Antibody Fv variants against an AMMECR1 domain-containing protein

The target is an AMMECR1 domain-containing protein from Candidatus Marsarchaeota group 2.

Target sequence: MGIELARYAKRKVASALGQRVDATPIIVEGRSVDGAFVTITIENNLRGCMGYVGVRQPLLKAVERAAMAAAFEDPRFPPLRSGELPLSVFEVTLLGPLRPLASRAPQELAASIQLGVHGLLVRRMGFSGLLLPQVAVEYGWGASEFLSQTCLKAGLPEDCWCQPDTEVYLFEGKWFSESG

Starting Fv, with VH and VL each numbered sequentially: VH: EVQLVESGGGLVQPGGSLRLSCAASGFTFRKYYMNWVRQAPGKGLEWVGEIETKYSGATTHYAESVKGRFTISRDDSKNSLYLQMNSLKTEDTAVYYCARIYRLGMGVWINSGGKEPWGQGTTVTVSS VL: DIVMTQTPLSLSVTPGQPASISCKSSQSLKNPLGINWLNWVLQKPGQSPQRLIYEAKYRDSGVPDRFSGSGSGTDFTLKISRVEAEDVGVYYCMQTFDYPTFGQGTKLEIK

Predicted starting complex, target first:
Amino acid sequence: MGIELARYAKRKVASALGQRVDATPIIVEGRSVDGAFVTITIENNLRGCMGYVGVRQPLLKAVERAAMAAAFEDPRFPPLRSGELPLSVFEVTLLGPLRPLASRAPQELAASIQLGVHGLLVRRMGFSGLLLPQVAVEYGWGASEFLSQTCLKAGLPEDCWCQPDTEVYLFEGKWFSESG
Amino acid sequence: EVQLVESGGGLVQPGGSLRLSCAASGFTFRKYYMNWVRQAPGKGLEWVGEIETKYSGATTHYAESVKGRFTISRDDSKNSLYLQMNSLKTEDTAVYYCARIYRLGMGVWINSGGKEPWGQGTTVTVSS
Amino acid sequence: DIVMTQTPLSLSVTPGQPASISCKSSQSLKNPLGINWLNWVLQKPGQSPQRLIYEAKYRDSGVPDRFSGSGSGTDFTLKISRVEAEDVGVYYCMQTFDYPTFGQGTKLEIK
């Protein structure tokens, strides 16, 4: 079922590029999600990664919006071209609810993070950064480094998570690649 | 410098049509939702409508007062936003602003603390 | 549409005195993260509107600290601790929880 979501995401981008696509329906039972991200790689290099959080949306709408954003609206890259699509691998990450960390002691914040299970959203004065759960494991980060890197992703000082007015949220995610 | 400049305002008779333009510069236009807001003489601000990004489907949304008569479009290759106004009424007389407004449901890469520019406005007068 | 209701619609304030403007929404503006999607916009005489406060409480860059926003859910307040002559204009609350809508505006004048 999850692989079908990644293929759905790729089909939506293919359709937007004017390609003929299989119209095989994907059936979900009216499910909604708190967020979704689509990651596109070419030869194992990042080509786009965009998503939506903070509003509950129907699953397929959230995945389609994330796919279109990752392919065409990621400011780090030009819009995906038709010739790039066959070389690409799509991955969908579905986010569970975002839960604020109530504790403001830095040791307690770090201790609340379960590496490989939790993603982070750091937010300060309307500026935010988000890192998915797999990122900390991929880089071998401990919890304090994961928090610091999430701050840097937001364009904030790396120690901003220690400040009492910085919002830190945990979320869980499940991810599915089109290639398994 | 982030800038929005409206044009195309003027005098038009009731029942007539007019097309407004908004030229954007200084930011990556294609990644932002865009809005029209109007202000009738001596009155408050009224949101007219919004267009989402091209790849979110360029979906448009309208205030009830203009639904069915006004159409918002965008051309990302020209960094331009448009408002086509048909079946104009005297109540449509206003200064029309284009604006970049951040709202719930935009992507995580868009920060609410960033700039929200408004243009200087263009005047539409609907009168016999 | 989310209806925004401002009170008062007009204020006349002696320079140096505080001012307070209330804004109520027809539904909660708080999202699942606890963020209140309420903005305050000022239109000075002869100028285009400009945002002052976002997320109910944060000042935009360049906004003096005498401006403060507060409130949650459906009830919001803008306060000016000491009104100055340059603060004259019309203040609007604007929700961005859904498609934007404005309050009626509050005209601030100096006595």

All structures and outcomes below are computed predictions, and none has been measured in an experiment.

The first variant is VH N111->Q, in CDR-H3, where the asparagine rests against target F127 and hydrogen bonds to the backbone of S128. Predicted binding is essentially unchanged. Glutamine keeps both interactions and adds packing against target S128, so the site seems to accept either amide. The starting Fv remains the parent sequence.

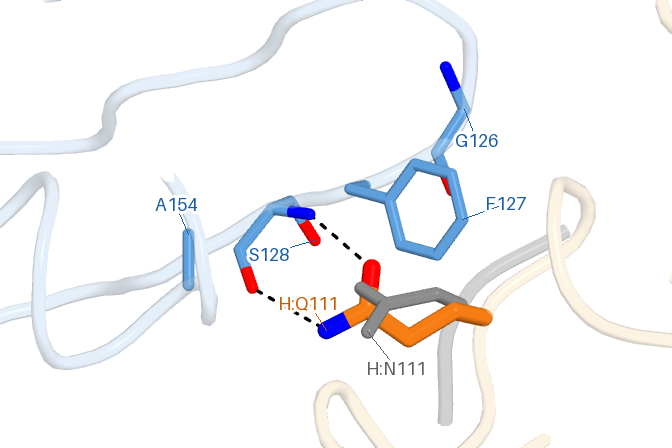
VH N111->Q beside target F127 and S128, with the old side chain in gray, the new one in orange and target residues in blue. These views use one predicted model apiece and draw its polar contacts as dashes; the description keeps to bonds found in a majority of the models.

VL Y58->V replaces a CDR-L2 tyrosine that lies against target M125. This variant is predicted to bind far worse and is dropped. The complex can no longer be modelled reliably, leaving no new contacts to interpret. A short, branched valine probably cannot cover the methionine as an aromatic ring does.

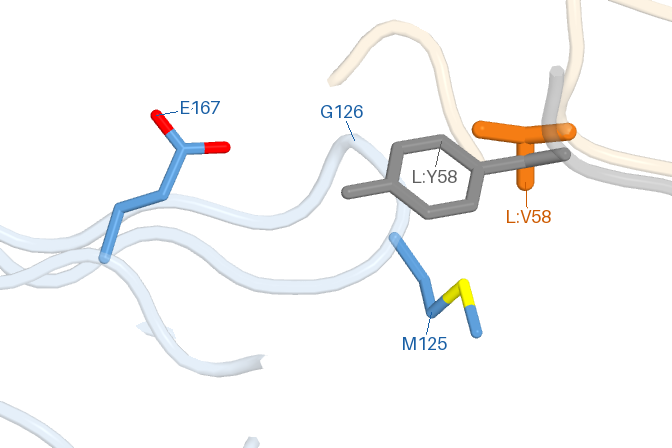
VL Y58->V with target M125, G126 and E167.

VH R30->F changes a CDR-H1 arginine that hydrogen bonds to the backbone of target F72 and touches P79. It is about level with the parent sequence by the score and is not kept. Phenylalanine still meets target P79 but loses the hydrogen bond, and VL N31 loses its bond to the target G54 backbone. Neither bond appears essential.

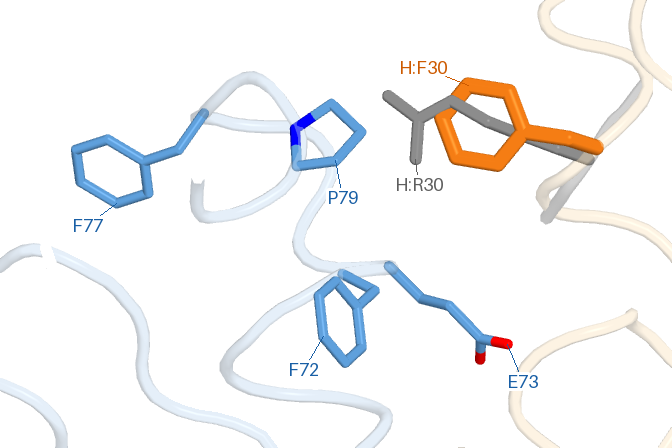
VH R30->F near target F72, F77 and P79.

VH S112->M and VH G113->S alter neighboring CDR-H3 residues, both of which form main-chain hydrogen bonds with target G126. The pair is predicted to destabilize the complex severely and is discarded. No dependable binding geometry emerges. Larger side chains may disturb the loop shape needed for backbone pairing, though either replacement could be responsible.

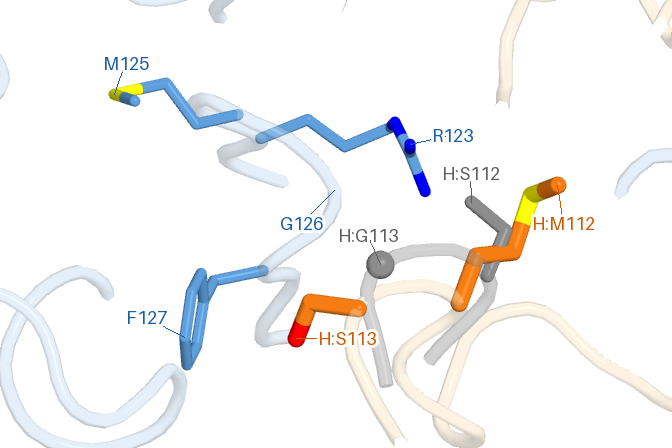
VH S112->M and G113->S with target M125, G126 and F127.

VH S56->Q lengthens a CDR-H2 residue that only grazes target E73. The variant is predicted to bind better and becomes the parent sequence. Glutamine hydrogen bonds to target Y52 and to the backbone of R65, and also lies along R65, while VH E52 gains a salt bridge to that arginine. The longer amide likely reaches polar partners that serine cannot.

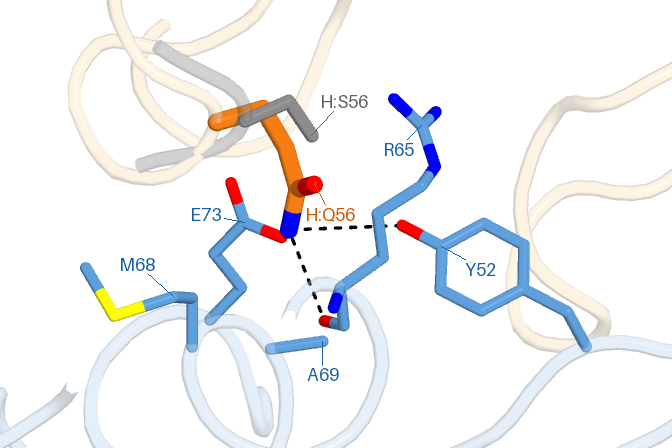
VH S56->Q among target Y52, R65 and E73.

VH Y55->V and VH W109->T exchange two aromatics, the CDR-H2 tyrosine against target F72 and E73 and the CDR-H3 tryptophan against target M50, Y52 and A69. Together they are expected to hurt, so the parent sequence stands. Valine touches target M68, F72 and E73, but threonine retains only M50. VH R30 also loses its contacts with target F72 and P79, and VH T53 its packing against E73. Reduced bulk is a plausible cause, but the two effects cannot be separated.

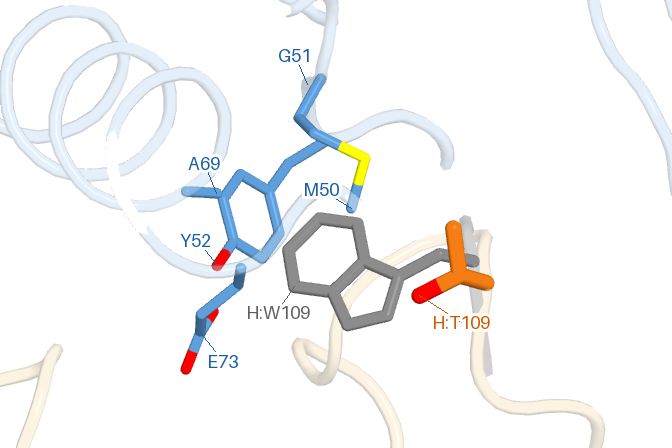
VH W109->T with target M50, Y52 and A69.

VH G114->E is combined with VL P32->L. In the parent sequence, the CDR-H3 glycine just brushes target F127, and the CDR-L1 proline makes only marginal contact with target G54. This variant is superior by the score, and both replacements are carried forward. Glutamate lies against target F127. Leucine contacts target D34, G54, V55 and R56 and forms a main-chain hydrogen bond with G54, while VH K31 now reaches target P75. Leucine offers more nonpolar surface and a backbone NH that proline lacks, which may contribute, although neither replacement is tested alone.

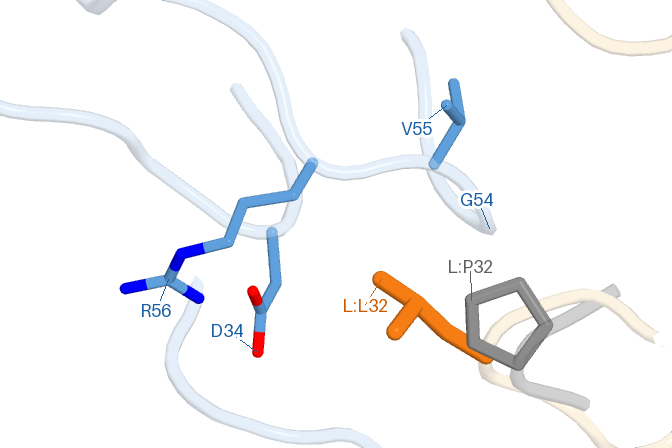
VL P32->L beside target D34, G54, V55 and R56.

VH T53->D and VH G107->R introduce charges in CDR-H2 and CDR-H3. The threonine touches and hydrogen bonds to target E73, and the glycine skims target G51 and Y52. Predicted binding is much worse, and neither is retained. Arginine forms a salt bridge with target E73 and also meets Y52 and A69, but aspartate puts a negative charge close to that same glutamate. Contacts from VH K31 to target P75 and from VH W109 to target A69 disappear, as does a hydrogen bond that VH Q56 makes to target E73 in the parent sequence. Charge repulsion, crowding by arginine or both probably outweigh the salt bridge.

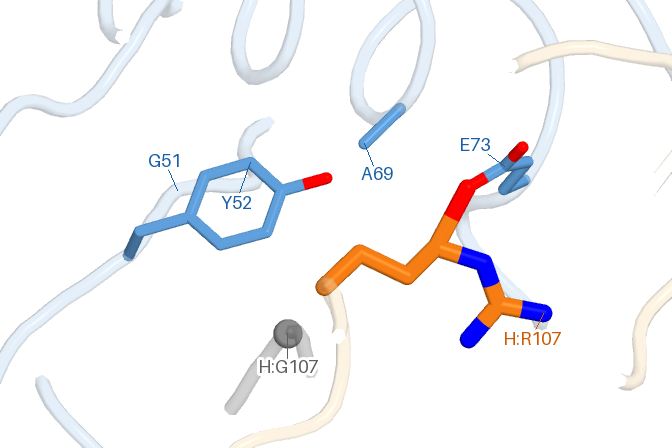
VH G107->R with target Y52, A69 and E73.

VH K31->I and VL Y99->P replace a CDR-H1 lysine resting on target P75 and a CDR-L3 tyrosine with no persistent target contact. The combination is predicted to stabilize the complex and becomes the parent sequence. Isoleucine lies against target E73 and P75, while proline makes no lasting contact either. Hydrogen bonds appear from VH R30 to the target F77 backbone, from the VH G105 backbone to target R65, and from VH S112 to the target G126 backbone. The VH E52 salt bridge and the VH Q56 bond to target E73 are lost. Isoleucine may suit the nonpolar ring of target P75, but an indirect effect of the VL proline is also possible.

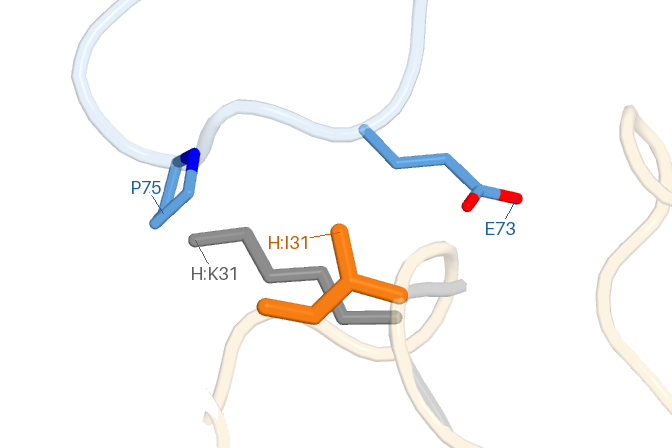
VH K31->I next to target E73 and P75.

VH Q56->L is paired with VH W109->F. The glutamine hydrogen bonds to target Y52 and the R65 backbone, and the tryptophan now packs only against target M50. The result is inferior by the score and is set aside. Leucine still touches target R65 but makes neither hydrogen bond, and phenylalanine meets target M50, P75, R76 and K153. The missing polar bonds are a likely cost, though this pair alone cannot establish it.

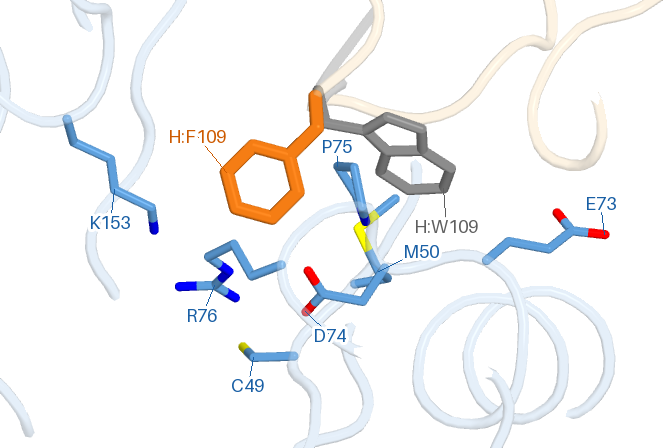
VH W109->F with target M50, P75, R76 and K153.

VH Q56->S and VH W109->L revisit the same glutamine, at target Y52 and R65, and the same tryptophan, at target M50. The variant is predicted to bind worse, and the parent sequence is kept. Serine again scarcely reaches target E73, leucine contacts G129 instead of M50, and VH V108 adds packing against target G51. Since serine to glutamine is favorable on its own, reversing it probably explains at least part of the decline.

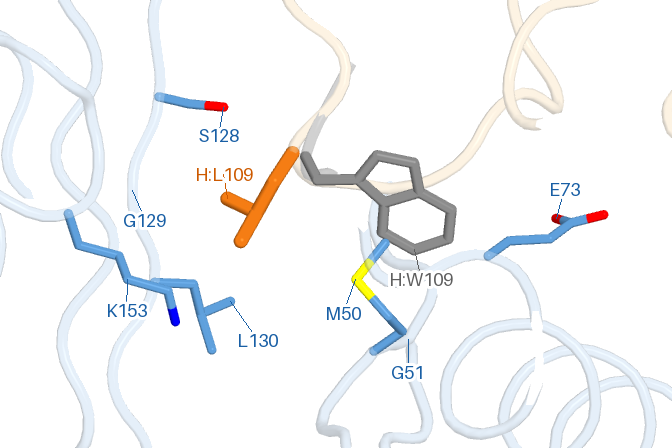
VH W109->L near target M50, G51 and G129.

VH Y55->L changes only the tyrosine, which in this parent sequence covers target M68 and F72. It is expected to hurt greatly and is rejected. Leucine keeps target F72 but not M68, and VL L33 loses its packing against target G54. The earlier valine variant touches both M68 and F72 yet also falls behind, albeit with a second replacement, so the broad aromatic ring may matter more than simple contact.

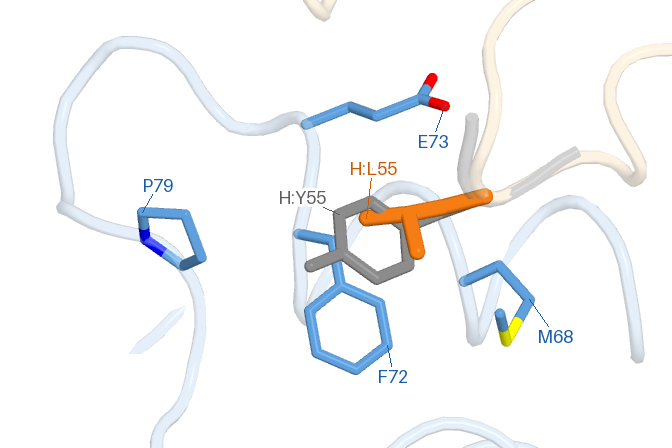
VH Y55->L beside target M68, F72 and E73.

VH V108->I accompanies VH W109->F in CDR-H3. The valine sits against target F37 and V53 and pairs its backbone with G51, and the tryptophan rests on target M50. Predicted binding hardly moves, and the parent sequence stays. Isoleucine touches target F37 and S128 without the G51 bond, phenylalanine meets M50 and K153, and VH S112 loses a hydrogen bond to target G126. New packing may offset these losses. Tolerance of phenylalanine here also points to VH Q56->L as the likelier liability in that earlier pair.

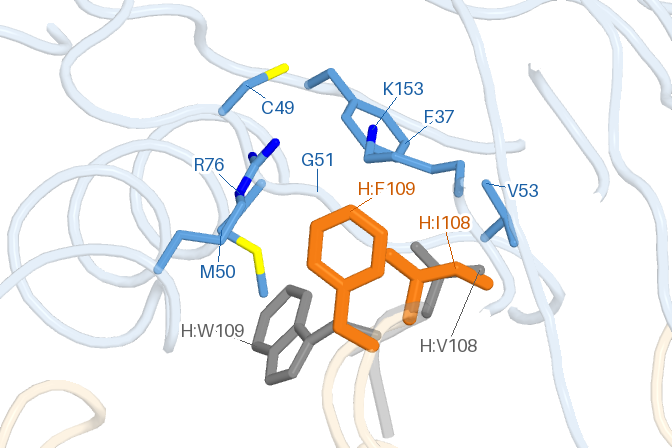
VH V108->I and W109->F with target F37, M50, V53 and K153.

VH W109->Y replaces the tryptophan on target M50 by itself. It is expected neither to help nor to hurt and is not adopted. Tyrosine packs against target F37, M50 and K153 and hydrogen bonds to K153 and the L130 backbone. The contacts do not explain why these additions bring no gain, but the position seems to accept different aromatic rings.

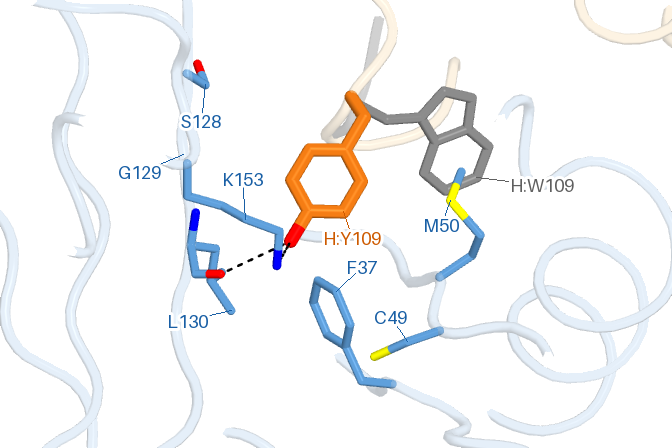
VH W109->Y among target F37, M50, L130 and K153.

The best variant overall carries VH K31->I, S56->Q and G114->E with VL P32->L and Y99->P, and it is predicted to bind far better than the starting Fv.

Final sequence: VH: EVQLVESGGGLVQPGGSLRLSCAASGFTFRIYYMNWVRQAPGKGLEWVGEIETKYQGATTHYAESVKGRFTISRDDSKNSLYLQMNSLKTEDTAVYYCARIYRLGMGVWINSGEKEPWGQGTTVTVSS VL: DIVMTQTPLSLSVTPGQPASISCKSSQSLKNLLGINWLNWVLQKPGQSPQRLIYEAKYRDSGVPDRFSGSGSGTDFTLKISRVEAEDVGVYYCMQTFDPPTFGQGTKLEIK

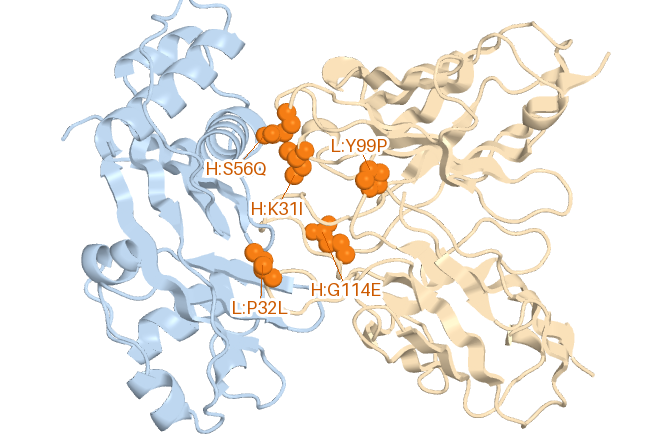
The final complex, with the target in pale blue, the Fv in pale orange and side chains that differ from the start as orange spheres.

The predictions favor a binder with tyrosine at VH 55, over target M68 and F72, and at VL 58, over target M125. They also favor a long polar side chain at VH 56, where glutamine reaches target Y52 and R65. Nonpolar residues at VH 31, by target P75, and VL 32, by the target G54 loop, belong to favorable pairs, though their separate contributions are unknown. CDR-H3 supplies backbone pairing with target G51 and G126, and it tolerates other aromatics at VH 109 and either amide at VH 111. The changes to avoid are aliphatic replacements of the two tyrosines and, on the evidence of paired replacements, loss of the VH 56 amide, added bulk at VH 112 and 113, and an acid at VH 53 beside target E73 combined with arginine at VH 107.